# Changes to a nanobody against a DUF1492 domain-containing protein

The binder covers a mostly helical surface on a DUF1492 domain-containing protein from Eubacteriales, where leucine, isoleucine and methionine side chains lie among charged residues. Every structure and binding outcome described here is computed rather than measured.

Target sequence: MTDKELSQQAKDYFAQIRKTDRLIQRLKGTVATLRSGLTSQSYELKPDKVQSSGAKNPLESTMIKILDLERQITARIDELATMRNDTFSMIKNVPDLDQQNILIGRYIQLKEWDDIAAELSFSPKWVLKLHGKALLEFYKGNQEFFEKRLKATCEG

Starting nanobody: DVQLVESGGGLVQAGGSLRVSCAASGRTFSLLAMGWFRQAPGKEREFVAAIIWSSGSTYYADSVKGRFTISRDSAKNTVYLQMNSLKPEDTAVYYCAAINRNRPPPSSLIDLIDYWGQGTQVTVSS

This is the structural model for those sequences.
């Protein structure tokens, strides 16, 4: 119920966006590694290649892993797209435009604090001060959303 | 609730080319991937090619790499298999296959397939 606790709810929400994007990139990297392995296996002359055409197929087992990862990537992309749409709409509920621009720069555009400060012609110290106010105003402008989110977490 | 309809099979001489098509209808937004399997008489159904619906990434069995190309037309919800430099050993019934994004994978590629077409015969004569 304190302003610090409300701001932390907003901060945790924004952190989820960055974490989801990071996970997507890691999963894509894993897919790329597995795809490269398929090419390498095509050029190698190993004893397993002369085995009979049994149920075990290196292409098949790798394809199953890739398809499972692609399913996870698709789910995370859908999740991220929903969160980005909602987040951009929710940022518009912050009345101060400087605060909106800071939130967009940091959490939508994923920019560093110094870059945001330079773009807005603010000091880095002022950007951090406005960011603290912006988190609180983000919560207050979207209070019904955050209250539902807290309920779902407690009921889990 | 996805239906797959194949077309384009037929008879072709060795060295020739053929294109088979598979049109998807119904709840196509739920698809993760589409592809082709084939089954020659007396043999098990085997993987040929696949395309990931969202990314467009393609995968090929070693026996068809460089000769077959899988592609899609998103506006028509259709997948194509262009088969070039055909060999008699390519003779088979070719099945369109699709995977739903909502089902976790089982232990085999065949068991992963959620939707099958009826199959189209491709015959390559010597």
């Amino acid at each position: 119920m304190t302003d610090k606790e409300l701001s932390q709810q907003a901060k945790d929400y924004f952190a989820q966006i960055r974490k989801t994007d990071r996970l997507i990139q890691r999963l894509k990297g894993t897919v790329a590694t597995l795809r490269s392995g398929l090419t390498s296996q095509s050029y190698e002359l190993k004893p397993d290649k002369v085995q009979s055409s049994g149920a075990k197929n290196p292409l098949e087992s790798t394809m199953i892993k890739i398809l499972d990862l692609e399913r996870q990537i698709t789910a995370r992309i859908d999740e991220l797209a929903t969160m980005r749409n909602d987040t951009f709409s929710m940022i518009k509920n912050v009345p101060d435009l400087d605060q909106q621009n800071i939130l967009i720069g940091r959490y939508i555009q994923l920019k560093e604090w110094d870059d945001i400060a330079a773009e807005l012609s603010f000091s880095p110290k002022w950007v951090l001060k406005l960011h603290g106010k912006a988190l609180l105003e983000f919560y207050k402008g979207n209070q019904e959303f955050f209250e539902k989110r807290l309920k779902a977490t407690c009921e889990g | 609730d996805v239906q797959l309809v194949e077309s384009g099979g037929g008879l072709v001489q060795a060295g020739g080319s053929l294109r088979v098509s598979c049109a998807a209808s119904g709840r196509t937004f739920s698809l993760l991937a589409m592809g082709w399997f084939r089954q020659a008489p007396g043999k098990e159904r085997e993987f040929v090619a696949a395309i990931i619906w969202s990314s467009g990434s393609t995968y090929y069995a070693d026996s068809v790499k460089g000769r077959f190309t899988i592609s899609r037309d998103s506006a028509k919800n259709t997948v194509y298999l262009q088969m070039n430099s055909l060999k008699p050993e390519d003779t088979a019934v070719y099945y369109c296959a699709a995977i739903n994004r909502n089902r976790p994978p089982p232990s085999s590629l065949i068991d992963l397939i959620d939707y099958w077409g009826q199959g189209t015969q491709v015959t390559v004569s010597s």

Numbering is sequential along each chain, with no antibody scheme. Residues belong to the binder unless marked as the target's.

## Leucine at 59, lysine at 100

With leucine in place of Tyr59 and lysine in place of Asn100, predicted binding is weaker than for the starting design. Tyr59 in CDR2 hydrogen-bonds to target Arg35 and lies against target Leu38, Met63 and Ile66, while Asn100 in CDR3 only grazes target Arg71. Losing the tyrosine is the likelier cause, but the changes come together and the mutant has no reliable pose.

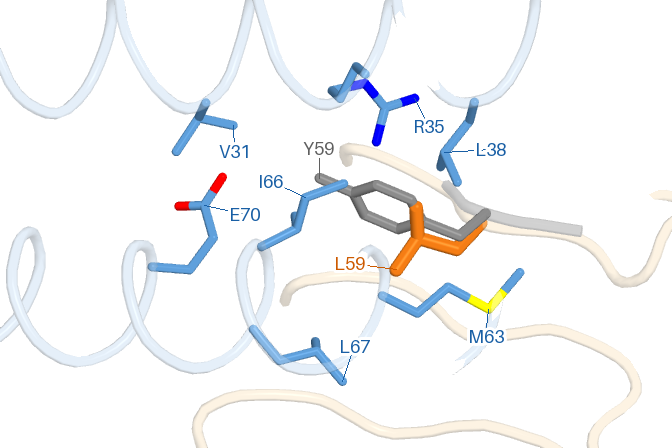
Leucine (orange) in place of Tyr59 (gray), with target residues including Arg35, Leu38 and Met63 in blue. Only one of the repeated predictions is pictured each time, with dashes for its possible hydrogen bonds; the discussion ignores those that don't recur across predictions.

## Valine at 105

Valine in place of Pro105 leaves predicted binding essentially unchanged. This CDR3 proline brushes target Asp68 and Arg71, and valine makes no lasting contact, so little seems to be at stake. The starting design remains the running best.

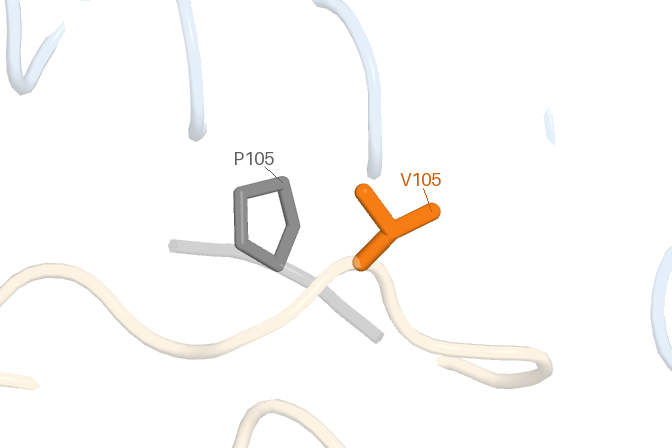
Valine in place of Pro105, with the old binder laid onto the new pose and no target residue near enough to draw.

## Aspartate at 57, lysine at 101

Aspartate in place of Ser57, with lysine in place of Arg101, is expected to enhance affinity, and this mutant becomes the running best. In CDR2, a marginal contact with target Arg35 becomes packing and a salt bridge, although the like-charged target Glu70 is close. In CDR3, lysine keeps arginine's contact with target Thr74 and salt bridge to target Asp78. The new charge pair plausibly explains the gain, but neither change is tested alone.

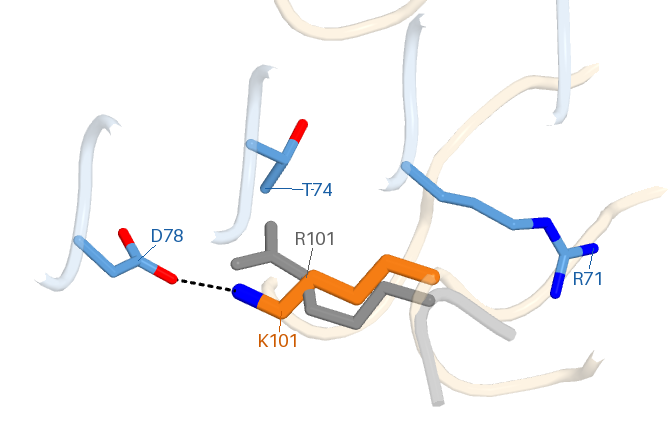
Lysine in place of Arg101, with target Arg71, Thr74 and Asp78.

## Glutamine at 107

The mutant with glutamine in place of Ser107 scores about level with the running best and is not kept. Both side chains at this CDR3 position merely skim target Ile64.

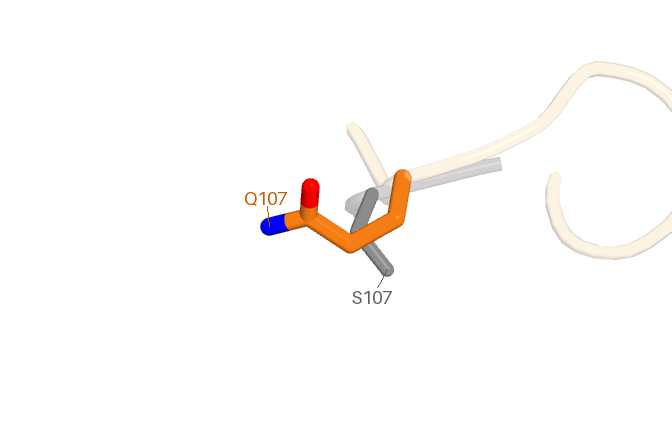
Glutamine in place of Ser107, with no target residue near enough to draw.

## Lysine at 55

Computed binding goes down with lysine in place of Ser55. The CDR2 serine hardly reaches target Glu70, whereas lysine forms a salt bridge with it. However, Tyr59 loses its hydrogen bond to target Arg35, which may cost more than the new pair supplies.

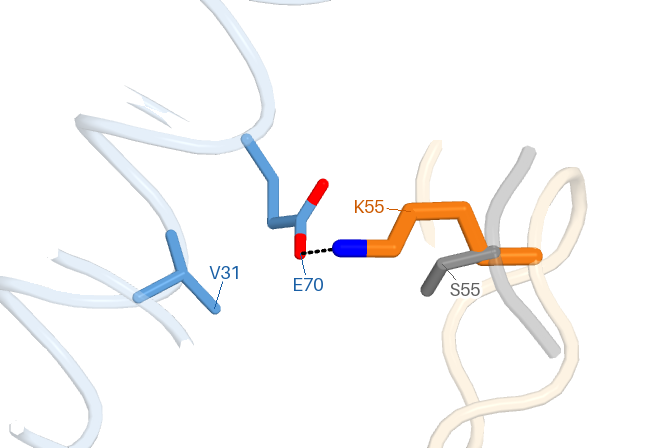
Lysine in place of Ser55, with target Val31 and Glu70.

## Lysine at 32, aspartate at 59

Lysine in place of Leu32, with aspartate in place of Tyr59, scores far below the running best. Leu32 in CDR1 rests against target Leu67, Glu70 and Arg71, and Tyr59 covers a largely hydrophobic patch. The mutant cannot be placed confidently, perhaps because charged groups are costly to bury at these packed sites.

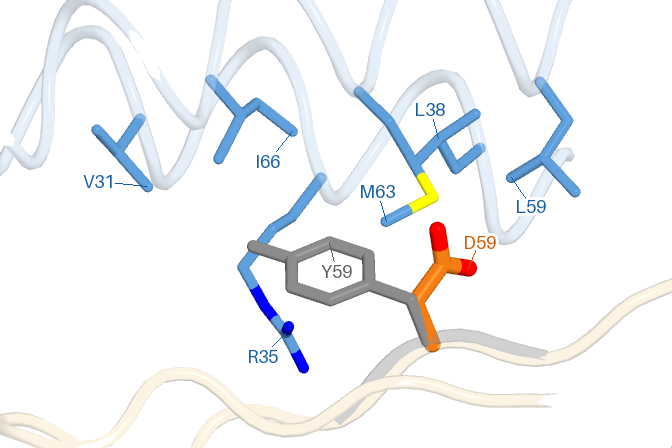
Aspartate in place of Tyr59, laid onto the earlier design's pose, with target Arg35, Leu38, Met63 and Ile66.

## Phenylalanine at 32, arginine at 101

Predicted binding is much weaker with phenylalanine in place of Leu32 and arginine in place of Lys101. No dependable pose emerges to show new contacts. Arginine already pairs with target Asp78 in the starting design, so suspicion falls on the bulkier ring at 32, though this mutant does not isolate it.

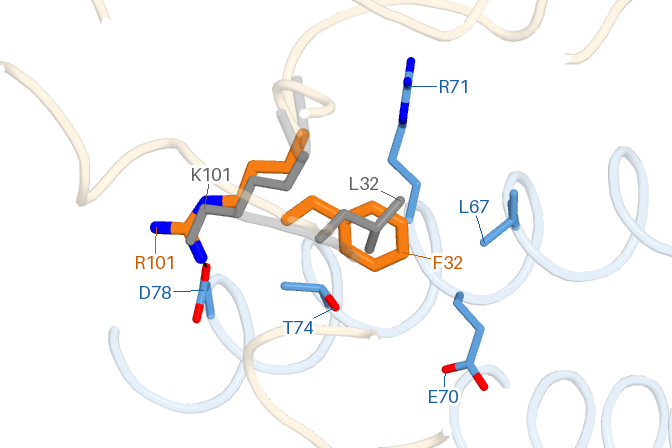
Phenylalanine in place of Leu32 and arginine in place of Lys101, with target Leu67, Glu70, Arg71, Thr74 and Asp78.

## Asparagine at 32

Asparagine in place of Leu32 is expected to reduce affinity. It hydrogen-bonds to the backbone of target Leu67 and still meets target Arg71, while Leu109 gains contact with target Ile64. Leucine's packing against target Leu67 and Glu70 is lost, however, and a polar bond apparently does not make up for it.

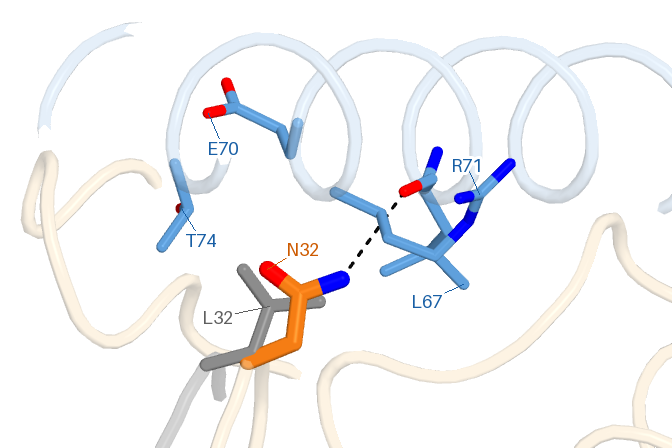
Asparagine in place of Leu32, with target Leu67, Glu70, Arg71 and Thr74.

## Serine at 29, alanine at 106, threonine at 112

With serine in place of Phe29, alanine in place of Pro106 and threonine in place of Leu112, computed binding goes up, and all three are carried forward. Position 29 in CDR1 has no stable target contact before or after. In CDR3, position 106 still only grazes target Ile64, and position 112 trades packing against that residue for a light touch on target Leu67. These contacts do not explain the gain.

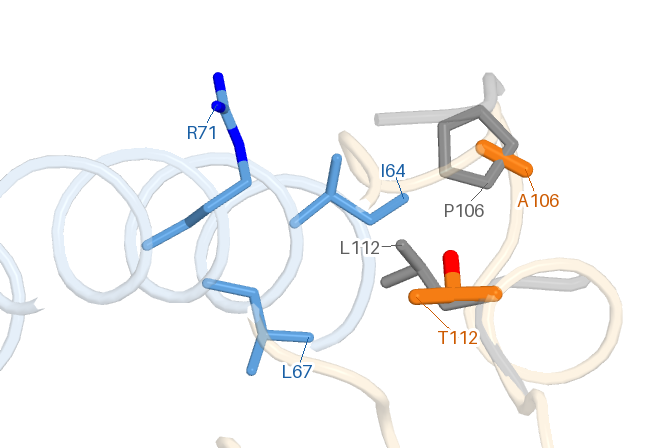
Threonine in place of Leu112 and alanine in place of Pro106, with target Ile64, Leu67 and Arg71.

## Arginine at 55 and 57, valine at 99

Predicted binding is reduced by arginine in place of both Ser55 and Asp57, together with valine in place of Ile99. Arg55 pairs with target Glu70 but approaches target Lys28, and Arg57 replaces the salt bridge to target Arg35 with a like-charge contact. In CDR3, the shorter valine loses target Leu67. Tyr59 also loses its hydrogen bond and its contact with target Leu38, and Lys101 leaves target Thr74. Repulsion and lost packing may both contribute.

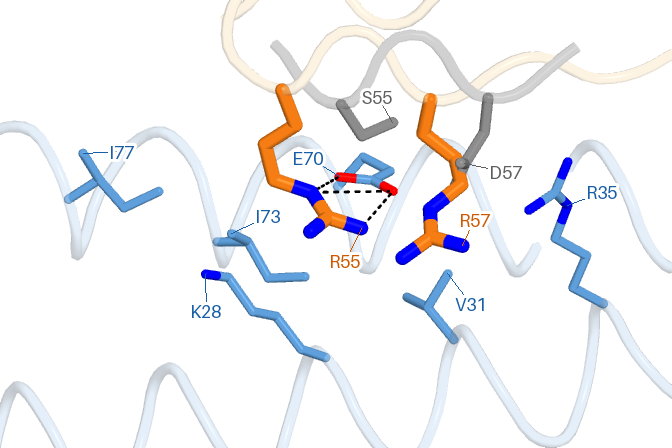
Arginine in place of Asp57 and Ser55, with target residues including Lys28, Arg35 and Glu70.

## Phenylalanine at 32

On its own, phenylalanine in place of Leu32 scores far below the running best. The ring keeps target Glu70 and Arg71 and adds target Leu67. Arg103 gains a backbone hydrogen bond to target Arg71 and Leu109 reaches target Ile64, while framework Phe47 loses target Leu59. The ring may shift the fit, but the contacts do not account for so large a drop.

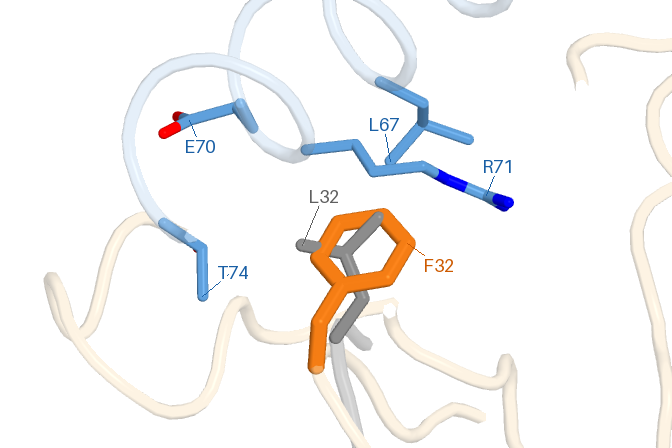
Phenylalanine in place of Leu32, with target Leu67, Glu70, Arg71 and Thr74.

## Serine at 33

Predicted binding is about the same with serine in place of Ala33, so alanine stays. Either small CDR1 residue just brushes target Leu67, and Leu32 gains packing there without evident benefit.

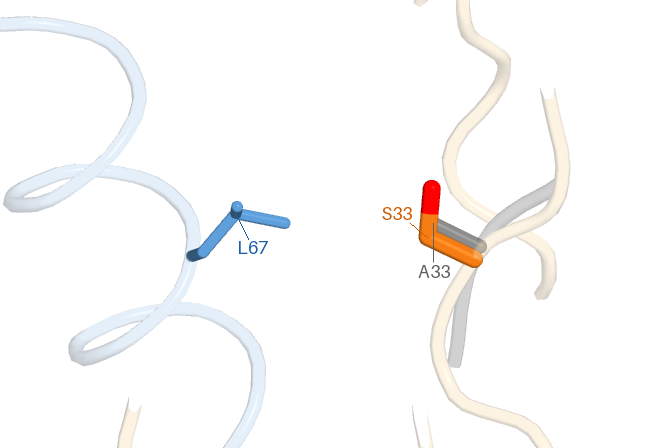
Serine in place of Ala33, with target Leu67.

## Lysine at 57, glutamate at 103, valine at 108

Computed binding goes down sharply with lysine in place of Asp57, glutamate in place of Arg103 and valine in place of Ser108. The two original CDR3 residues make only glancing contacts, whereas Asp57 pairs with target Arg35. A positive charge facing that arginine is a plausible cause, but the changes are combined and the pose is uncertain.

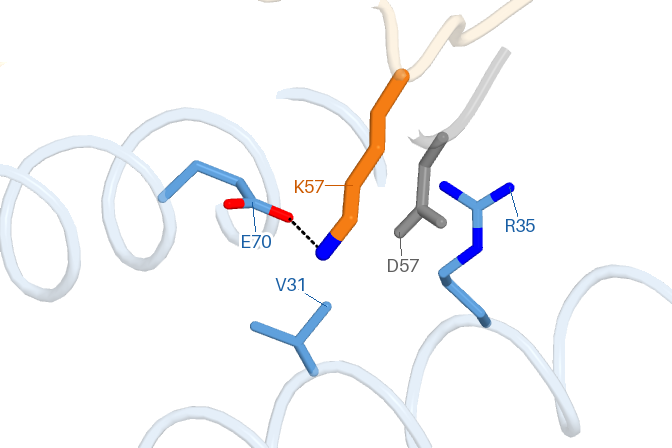
Lysine in place of Asp57, with target Val31, Arg35 and Glu70.

## Arginine at 54

With arginine in place of Ser54, predicted binding is improved, giving a new running best. The CDR2 serine scarcely meets target Glu70 and Thr74. Arginine forms a salt bridge with target Glu70 and lies against target Lys28 and Ile73. Its reach appears to bring enough pairing and packing to outweigh the lysine's like charge.

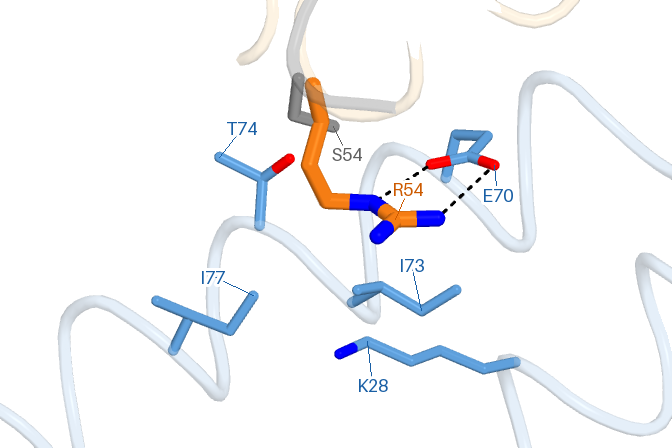
Arginine in place of Ser54, with target residues including Lys28, Glu70 and Ile73.

## Glycine at 58, serine at 59, alanine at 109

Glycine in place of Thr58, serine in place of Tyr59 and alanine in place of Leu109 are together expected to reduce affinity greatly. Both CDR2 hydrogen bonds to target Arg35 survive, but serine packs only against target Met63. In CDR3, alanine gives up leucine's backbone hydrogen bond to target Glu60 and its packing against target Glu60 and Met63. Phe47 also loses target Leu59, and Pro105 loses target Leu67. Hydrogen bonds seem insufficient without the surrounding hydrophobic contact.

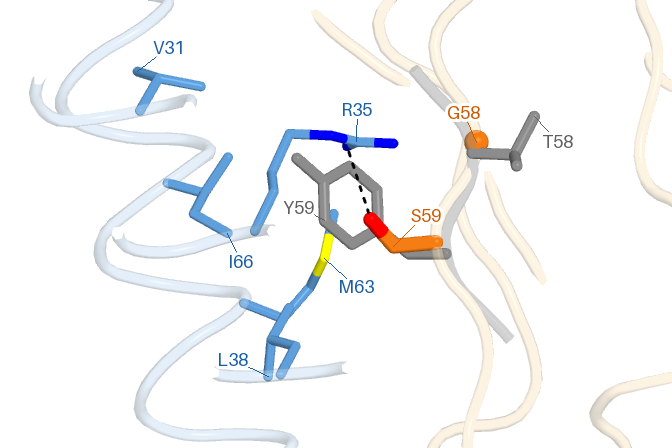
Serine in place of Tyr59 and glycine in place of Thr58, with target Arg35, Leu38, Met63 and Ile66.

## Threonine at 33, glycine at 109

The mutant with threonine in place of Ala33 and glycine in place of Leu109 scores far below the running best. It has no trustworthy pose. Glycine removes the side chain covering target Glu60 and Met63, and threonine adds bulk near target Leu67, so either could be responsible.

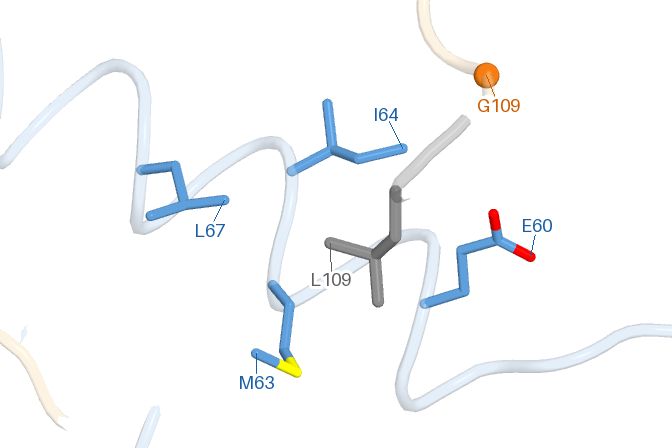
Glycine in place of Leu109, laid onto the earlier design's pose, with target Glu60, Met63, Ile64 and Leu67.

## Valine at 59, tyrosine at 105

Predicted binding is weaker with valine in place of Tyr59 and tyrosine in place of Pro105. Valine retains target Leu38 and Met63 but loses target Arg35 and Ile66. Pro105, which in the running best rests on target Leu67 and Asp68, gives way to a ring against target Ile64. Both sets of lost contacts may matter.

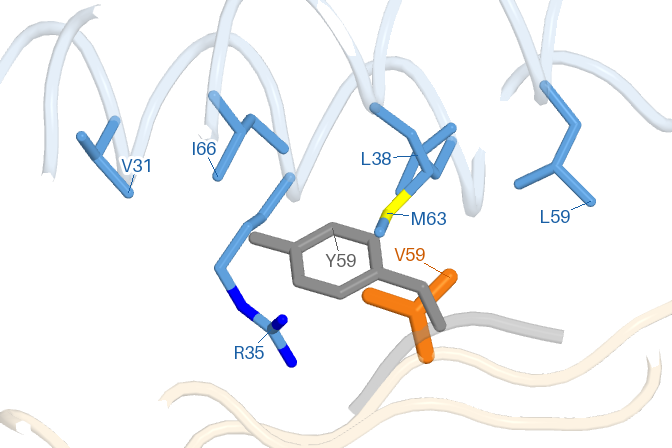
Valine in place of Tyr59, with target Arg35, Leu38, Met63 and Ile66.

## Phenylalanine at 32, with Arg54 present

Computed binding goes down when phenylalanine is put in place of Leu32 in this background. The ring again adds target Leu67, and Pro105 gains target Ile64. These extra contacts leave the decline unexplained.

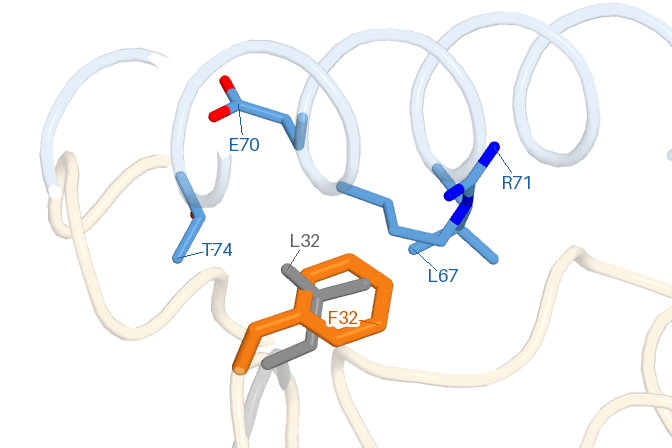
Phenylalanine in place of Leu32, with target Leu67, Glu70, Arg71 and Thr74.

## The overall best design

The best design is the Arg54 mutant, which also carries Ser29, Asp57, Lys101, Ala106 and Thr112. Its predicted binding is far stronger than the starting design's, and its interface is modelled with confidence.

Final sequence: DVQLVESGGGLVQAGGSLRVSCAASGRTSSLLAMGWFRQAPGKEREFVAAIIWRSGDTYYADSVKGRFTISRDSAKNTVYLQMNSLKPEDTAVYYCAAINKNRPPASSLIDTIDYWGQGTQVTVSS

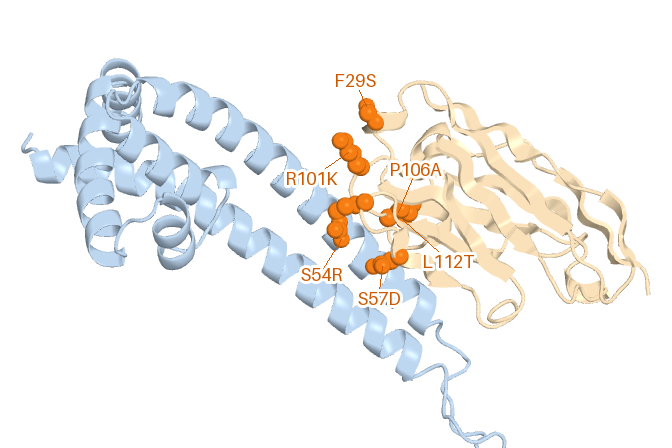
The final complex, with the target pale blue, the binder pale orange and the changed side chains as orange spheres.

## What this target wants from a binder

The predictions favor hydrophobic coverage of target Leu38, Leu59, Met63, Ile66 and Leu67, supplied by Phe47, Tyr59, Ile99, Pro105 and Leu109. Tyrosine at 59 combines broad packing with a hydrogen bond to target Arg35. Every mutant lacking Tyr59 or Leu109 scores lower, though each also carries other changes. At 32, single changes favor leucine over both polar asparagine and larger phenylalanine.

Around this core, the models favor complementary charges: arginine at 54 for target Glu70, a basic residue at 101 for target Asp78, and aspartate at 57 beside target Arg35, although that pair packs without a salt bridge in the final model.

The predictions argue against positive charge at 55 or 57 and against smaller side chains at 59 or 109. They also discourage counting on added contacts alone, since a new salt bridge or a larger ring can accompany weaker computed binding.